Variants of a minibinder against a FAS1 domain-containing protein

Target, a FAS1 domain-containing protein: MKKVIFILSTFALFLFVQHARAQESQDIVDVAVSVEDFSTLVTALKAADLVETLKGDGPFTVFAPVNSGFAKIDSKTLNSLLMPENKDKLSAILTYHVVSGKIAAADVVAALEKGNGKAELVTVNGGKITAMKKDDGIYLMDANGKHSKIAKTDVMASNGVIHIIEDVVMPN

Starting binder: SDEDEDRFYYYAFIFVGNVVKEGGQTREEFEEFARYQRARVKSEEMKRKFDEYVREMEEWFDRNQ

Predicted starting complex, target first:
């Protein structure tokens, strides 16, 4: 009786530990992989060898375009970025979507209030992106003056935060 | 290296497939770029993966014309 109880208790503890590990916090990449609408972003990160960077300590803020955002890039530009000789340019575009630090929606709103409806962010790429308050929400303006609406904010990860955007933003 | 380029090609054609399914490229644009990429792929393993993916995309086009 006691040995059978001990064996069952040991097995139950082993299963609990494995279950607890499976429920550990997800980093930005884990979150992105779990979302179907980020499948194109994830594929781009893998192509550019940026997965391990974004699994790092961070914290990072990622402005993540949905799949339909990538589909808006003209085919000539897109096909050029998908050649191995242009891997560095692909990486520059992807890192333009990343800001060092954990910038929640509340931080963006506070910066917009201080900046009379505009706030500049310096990306990991080194380029600047401008957050802008409009009547129907918050937008990012890229280095080329093109806009991308922030569709959803504050998707939390263990090493930062994801904000969902409708369009790919471009450095110059 | 050849391995790095083949890895890049693998993710690049998955990326293009995702864009096609979102309406970002026509069948003709996909096929033209696929021929261009296919000519650059070096390893036999990657050639087989590429040809399989192109076949899957042609089937997708046939279903979604």
């Amino acid at each position: 009786m006691k040995k059978v109880i001990f064996i069952l208790s040991t097995f139950a503890l082993f299963l609990f530990v494995q279950h607890a590990r499976a429920q550990e916090s997800q980093d930005i990449v884990d979150v992105a992989v779990s979302v179907e609408d980020f499948s194109t972003l994830v594929t781009a990160l893998k192509a550019a060898d940026l997965v391990e960077t974004l699994k790092g300590d961070g914290p990072f803020t990622v402005f993540a375009p949905v799949n339909s955002g990538f589909a808006k890039i003209d085919s000539k530009t897109l096909n050029s970025l998908l050649m191995p000789e242009n891997k560095d340019k692909l990486s520059a575009i992807l890192t333009y979507h990343v800001v060092s630090g954990k910038i929640a929606a509340a931080d963006v709103v506070a910066a917009l209030e201080k900046g009379n409806g505009k706030a500049e962010l310096v990306t990991v790429n080194g380029g600047k992106i401008t957050a802008m308050k409009k009547d129907d929400g918050i937008y990012l303006m890229d280095a080329n003056g093109k806009h991308s609406k922030i569709a959803k904010t504050d998707v939390m990860a263990s090493n930062g935060v994801i904000h969902i955007i409708e369009d790919v933003v471009m450095p110059n | 290296s050849d391995e790095d380029e083949d890895r890049f090609y693998y993710y690049a054609f998955i990326f293009v497939g995702n864009v096609v399914k979102e309406g970002g490229q026509t069948r003709e644009e996909f096929e033209e770029f696929a021929r261009y990429q296919r000519a650059r792929v070096k390893s036999e393993e990657m050639k087989r993966k590429f040809d399989e993916y192109v076949r899957e995309m042609e089937e997708w086009f046939d279903r979604n014309q």

All structures and outcomes described here are computed predictions, and none has been measured in an experiment.

1. The first variant makes two edits in helix 1 of the starting binder, F8->Y and Y11->V. F8 lies against target A47, L82, M83, P84, K87 and L90, and Y11 against target T43, K46 and A47. The variant comes out far behind in the prediction, so the start remains the parent, the design on which further edits are made. Y8 hydrogen bonds to the backbone of target L82 and M83 but loses L90, while V11 keeps the old neighbors. Binder E5 leaves target P84, and binder R7 loses its salt bridge to target D49. The added hydroxyl may shift the helix, or valine may cover too little surface; the two effects cannot be separated.

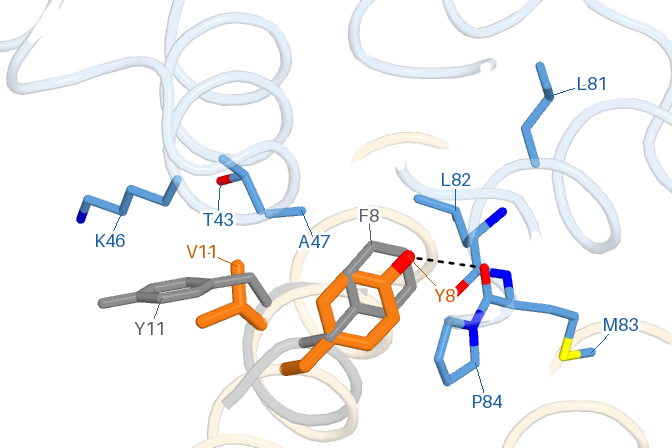
F8->Y and Y11->V, with old side chains in gray, new ones in orange, and target T43, K46, A47 and L81 to P84 in blue. Only one of the repeated predictions is pictured each time, with dashes for its possible hydrogen bonds; the text follows the consensus of the predictions, so the two can differ.

2. F15->N changes a helix 1 residue whose ring rests on target T40, A44, F70, L78 and L82. The prediction puts this variant far behind the parent. It cannot be placed reliably on the target, so its contacts are unknown. A small polar amide probably suits this largely nonpolar patch poorly, since it would give up water and find few hydrogen-bond partners in return.

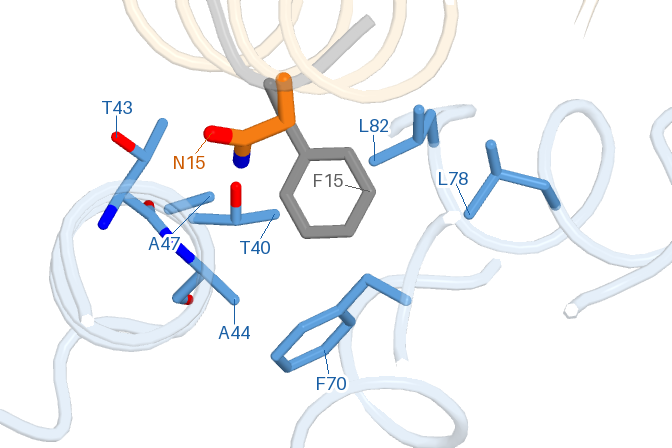
F15->N, laid onto the parent's pose, with target T40, A44, F70, L78 and L82.

3. F15->M, at the same patch, is paired with F33->Y in helix 2, where the old ring touches target N79 and L82. The pair comes out about level with the parent and is not kept. M15 contacts target T40, T43, A44, F70 and L82. Y33 retains its neighbors and hydrogen bonds to the backbone of target L82, as does binder Q37. A flexible hydrophobic chain seems able to replace the ring at position 15, although one edit could be offsetting the other.

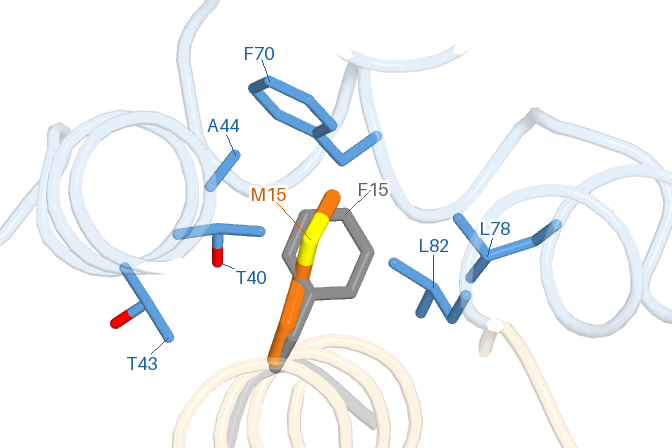
F15->M beside target T40, T43, A44, F70, L78 and L82.

4. F8->W and Y11->L replace the binder rings that meet target A47, L82 to P84, K87 and L90, and target T43, K46 and A47, respectively. This variant falls behind in the prediction. Both new residues keep those partners, and W8 adds a hydrogen bond to the backbone of target L82, but binder E5 loses target P84. The larger indole may crowd its site, or leucine may cover the target helix less well than tyrosine.

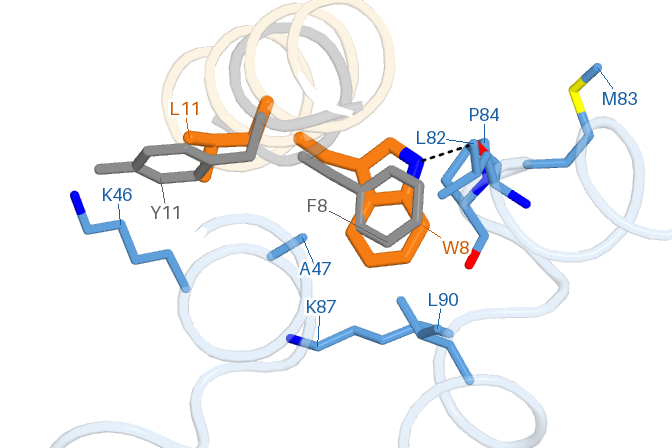
F8->W and Y11->L with target K46, A47, L82, M83, P84, K87 and L90.

5. V19->L lengthens a helix 1 side chain that sits against target F70, A71 and L78. In the prediction, the result trails the parent by a wide margin. L19 touches the same residues, and binder Q37 gains a hydrogen bond to the backbone of target L82, so the contacts do not explain the loss. One possibility is that the space fits valine too closely to take a longer chain.

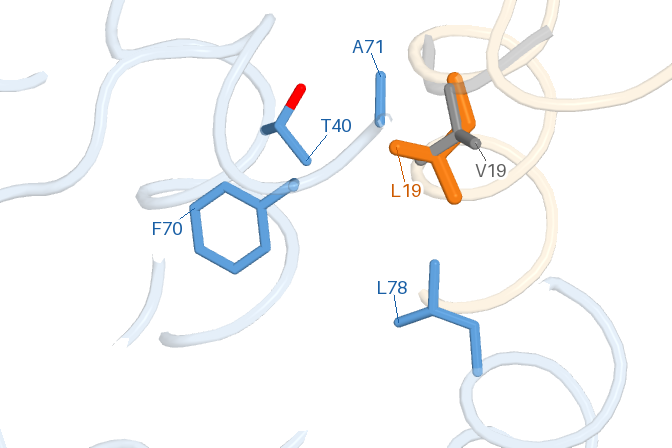
V19->L near target T40, F70, A71 and L78.

6. Q25->K alters the loop between binder helices 1 and 2, where glutamine touches target S75 and hydrogen bonds to target N79. The variant lands far behind in the prediction. K25 hydrogen bonds to target S75 and touches L78 but leaves N79. Binder V19 loses target A71, while binder Q37 bonds to the backbone of target L82. A positive charge may be costly this close to the target surface, and may disturb the packing nearby.

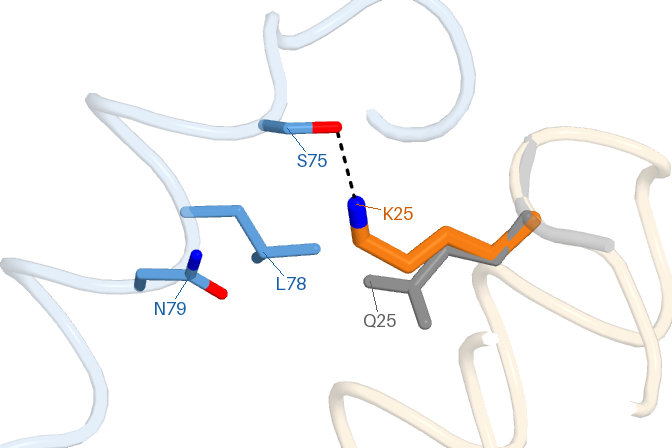
Q25->K with target S75, L78 and N79.

7. F15->D and E22->D are made together in helix 1. F15 covers the nonpolar patch around target A44 and F70, and E22 touches target N67 and A71, close to the like charge of target D37. The prediction leaves this variant far behind, with no dependable bound arrangement. A carboxylate on the nonpolar patch is the likely cause, in keeping with variant 2, but the shorter acid at position 22 may contribute.

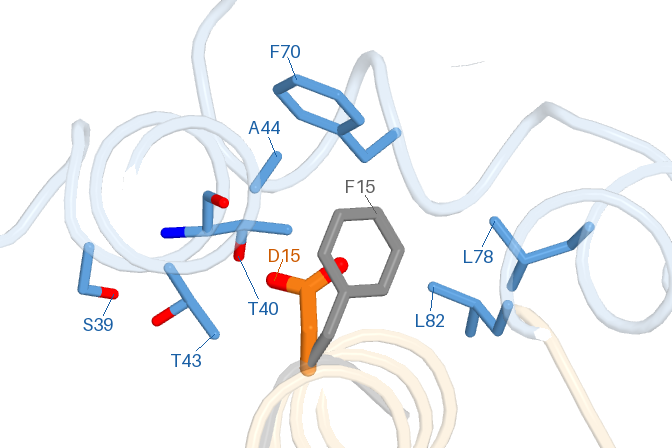
F15->D, laid onto the parent's pose, with target T40, A44, F70, L78 and L82.

8. Y9->I replaces a helix 1 tyrosine that leans on target P84. The variant comes out ahead in the prediction and becomes the parent. I9 still touches P84. In helix 2, binder R40 now also meets that proline and Q37 hydrogen bonds to the backbone of target L82, while binder F33 loses its contact with L82. The smaller hydrophobic side chain may let helix 2 settle against the target loop. The Q37 bond is unlikely to be the whole explanation, since it also appears in variants 3, 5 and 6.

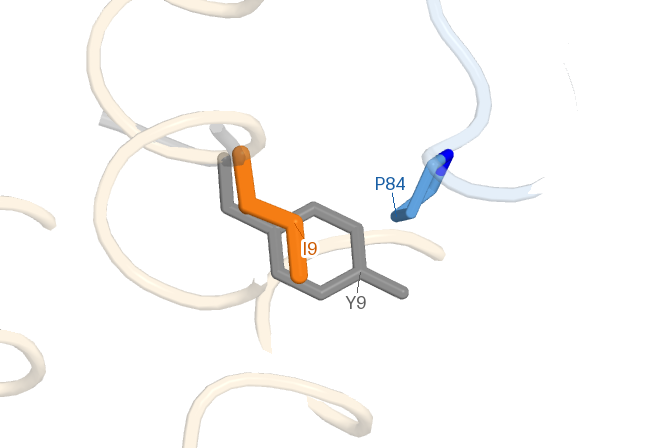
Y9->I beside target P84.

9. On the parent carrying I9, N18->E in helix 1 is combined with Q37->M in helix 2. N18 rests on target T40, and Q37 bonds to the backbone of target L82. This pair finishes far behind in the prediction. E18 hydrogen bonds to target S39 instead, M37 only grazes target L82, M83 and P84, and binder E22 loses target A71. Methionine cannot donate the amide's hydrogen bond, and glutamate adds negative charge to a region that already holds binder E22 and target D37. Either could account for the result.

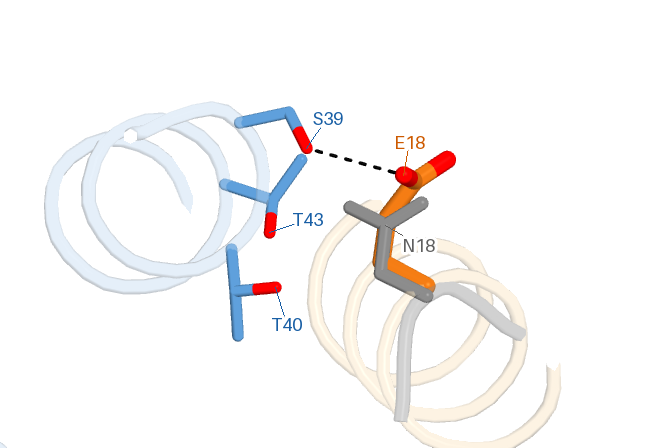
N18->E near target S39, T40 and T43.

10. R40->A shortens a helix 2 arginine that lies along target P84 and forms a salt bridge with target E85. The prediction places the variant behind the parent. A40 makes no consistent contact with the target. Arginine probably contributes both through its aliphatic stem, which covers the proline, and through its charged tip, and a methyl group supplies neither.

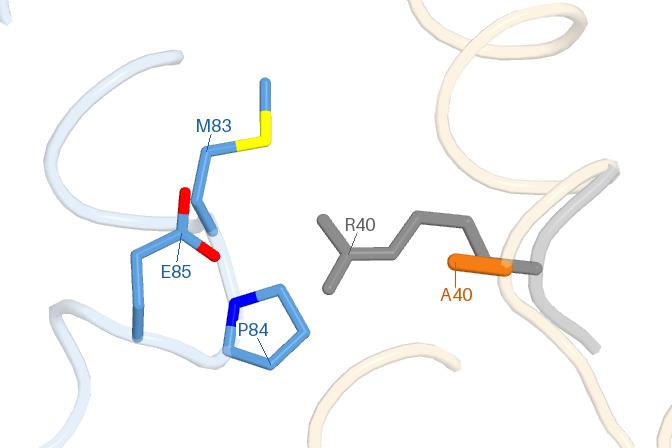
R40->A with target M83, P84 and E85.

11. F8->N exchanges the binder ring lodged among target A47, L82, M83, P84, K87 and L90 for an amide. It comes out behind in the prediction. N8 keeps only A47 and adds a hydrogen bond to target D49. Binder R7 loses a hydrogen bond to the backbone of target K46, while binder F33 regains target L82. The new polar contact apparently does not repay the lost hydrophobic burial.

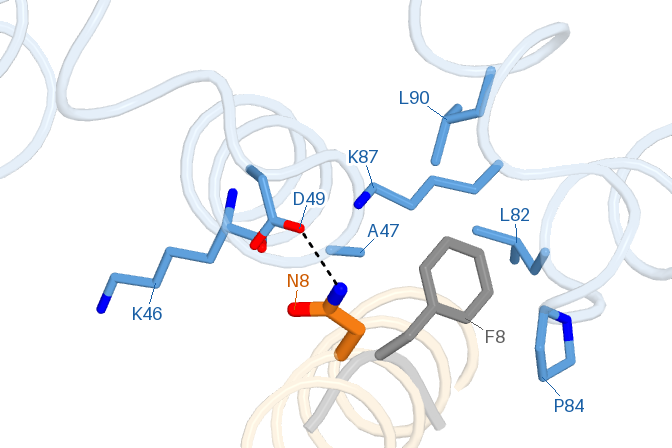
F8->N among target K46, A47, D49, L82, P84, K87 and L90.

12. Y36->V edits a helix 2 residue that rests on target M83. Variant and parent are roughly even in the prediction, and the parent stays. V36 only brushes M83, and binder F33 trades its contact with target M83 for one with L82. The tyrosine's contact seems to matter little, or the change at F33 makes up for it.

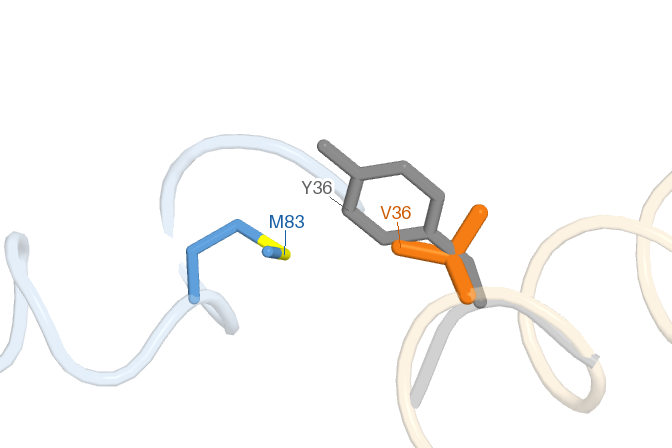
Y36->V beside target M83.

13. F13->L and F15->I both lie in helix 1. F13 has no persistent target contact, whereas F15 in this parent touches target T40, T43, A44, F70, L78 and L82. The prediction puts the variant ahead, and both edits pass into the new parent. L13 stays off the interface, and I15 touches only target T43, A44 and L82. Binder N18 now hydrogen bonds to target T40 instead of resting against it, binder Y11 picks up target T43, and binder F33 regains target L82. A compact hydrophobe at position 15 may let its neighbors seat better, but L13 could also act through the binder's own fold, so neither edit alone earns the credit.

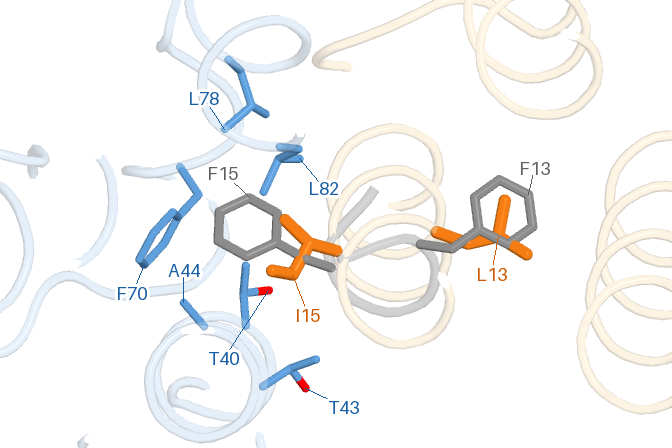
F15->I and F13->L with target T40, T43, A44, F70, L78 and L82.

14. I14->V trims a helix 1 residue touching target T43, and Q25->H replaces the loop glutamine that meets target S75 and N79. The variant draws about level in the prediction and is not carried forward. V14 still reaches T43. H25 keeps the S75 contact and the hydrogen bond to N79 and adds target L78, while binder E22 loses target A71. Both replacements appear to do much the same work as the originals.

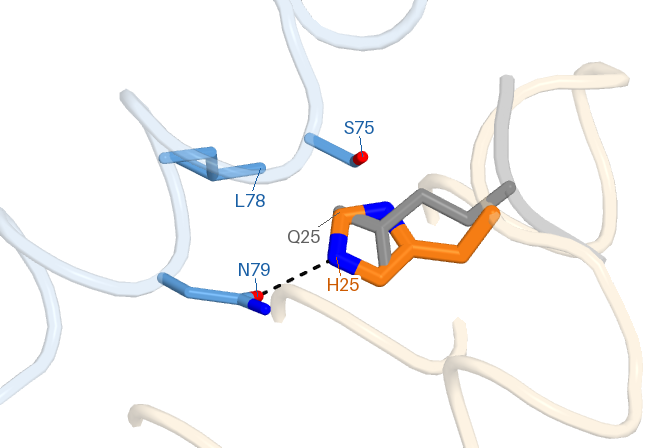
Q25->H near target S75, L78 and N79.

15. Q25->M is made alone, at the binder glutamine that touches target S75 and hydrogen bonds to N79. It comes out neither clearly ahead nor behind in the prediction, leaving the parent unchanged. M25 lies against target S75 and L78 without the hydrogen bond. Nonpolar contact can apparently stand in for that bond, which suggests that its loss alone does not explain the lysine result, obtained on an earlier parent.

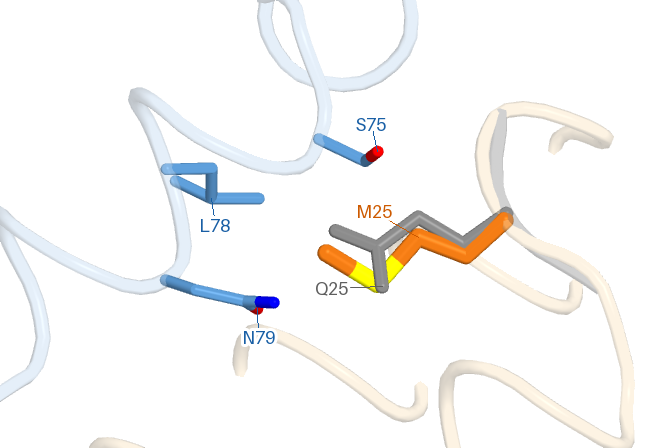
Q25->M beside target S75, L78 and N79.

16. I14->Q and Q25->W change the binder residues facing target T43 and target S75 and N79, respectively. The prediction has the variant about even with the parent, which is retained. Q14 scarcely reaches T43, W25 spreads over target S75, L78 and N79, and binder F33 loses target N79. Unless the edits cancel each other, position 14 seems to contribute little and the loop seems to have room for a large neutral ring.

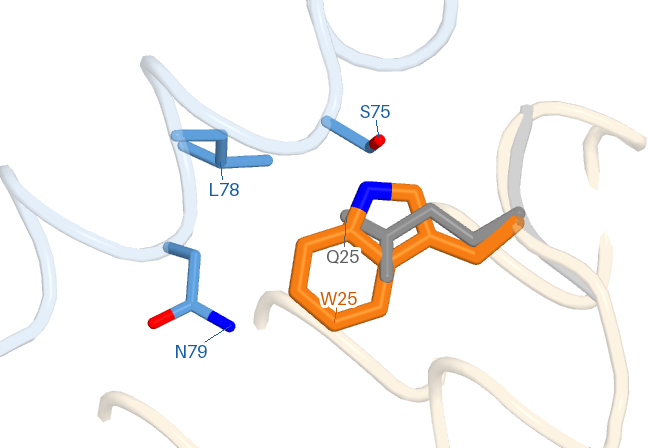
Q25->W with target S75, L78 and N79.

The best design overall is variant 13, which carries Y9->I, F13->L and F15->I. It comes out far ahead of the start in the prediction, and its interface is modelled with confidence.

Final binder: SDEDEDRFIYYALIIVGNVVKEGGQTREEFEEFARYQRARVKSEEMKRKFDEYVREMEEWFDRNQ

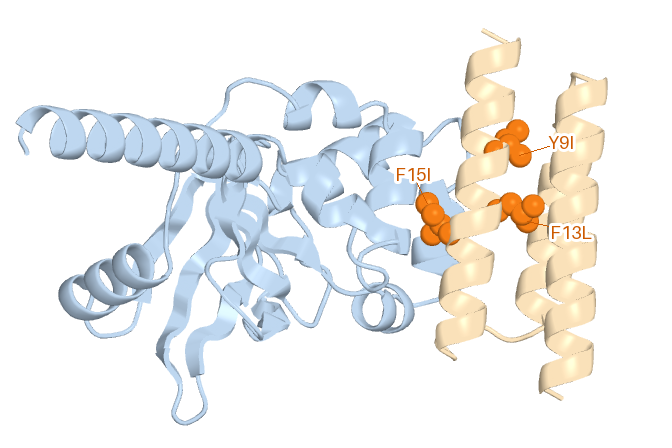
The final complex, with the target in pale blue, the binder in pale orange, and the side chains from Y9->I, F13->L and F15->I as orange spheres.

Against this target, the predictions favor a binder whose helix 1 presents hydrophobic side chains of suitable size. Position 15 needs a nonpolar residue for the patch around target A44 and L82: isoleucine does best, alongside L13, and phenylalanine or methionine (tested with Y33) also serves. Valine is preferred to leucine at position 19, against target F70, A71 and L78, and isoleucine to tyrosine at position 9, against target P84. Phenylalanine is favored at position 8 and tyrosine at position 11, although the latter is only varied together with the former.

Around this core, the predictions favor binder R40 reaching target P84 and E85. They also favor keeping the pair of binder amides N18 and Q37, which hydrogen bond to target T40 and the backbone of target L82. Binder positions 14 and 36 appear tolerant, and position 25 accepts neutral side chains of varied shape. The choices to avoid are small polar residues at 8 or 15, a longer chain at 19, lysine at 25 and truncation at 40. Extra hydrogen bonds or a wider spread of contacts do not by themselves improve predicted binding, which seems to depend more on how each side chain lets its neighbors fit.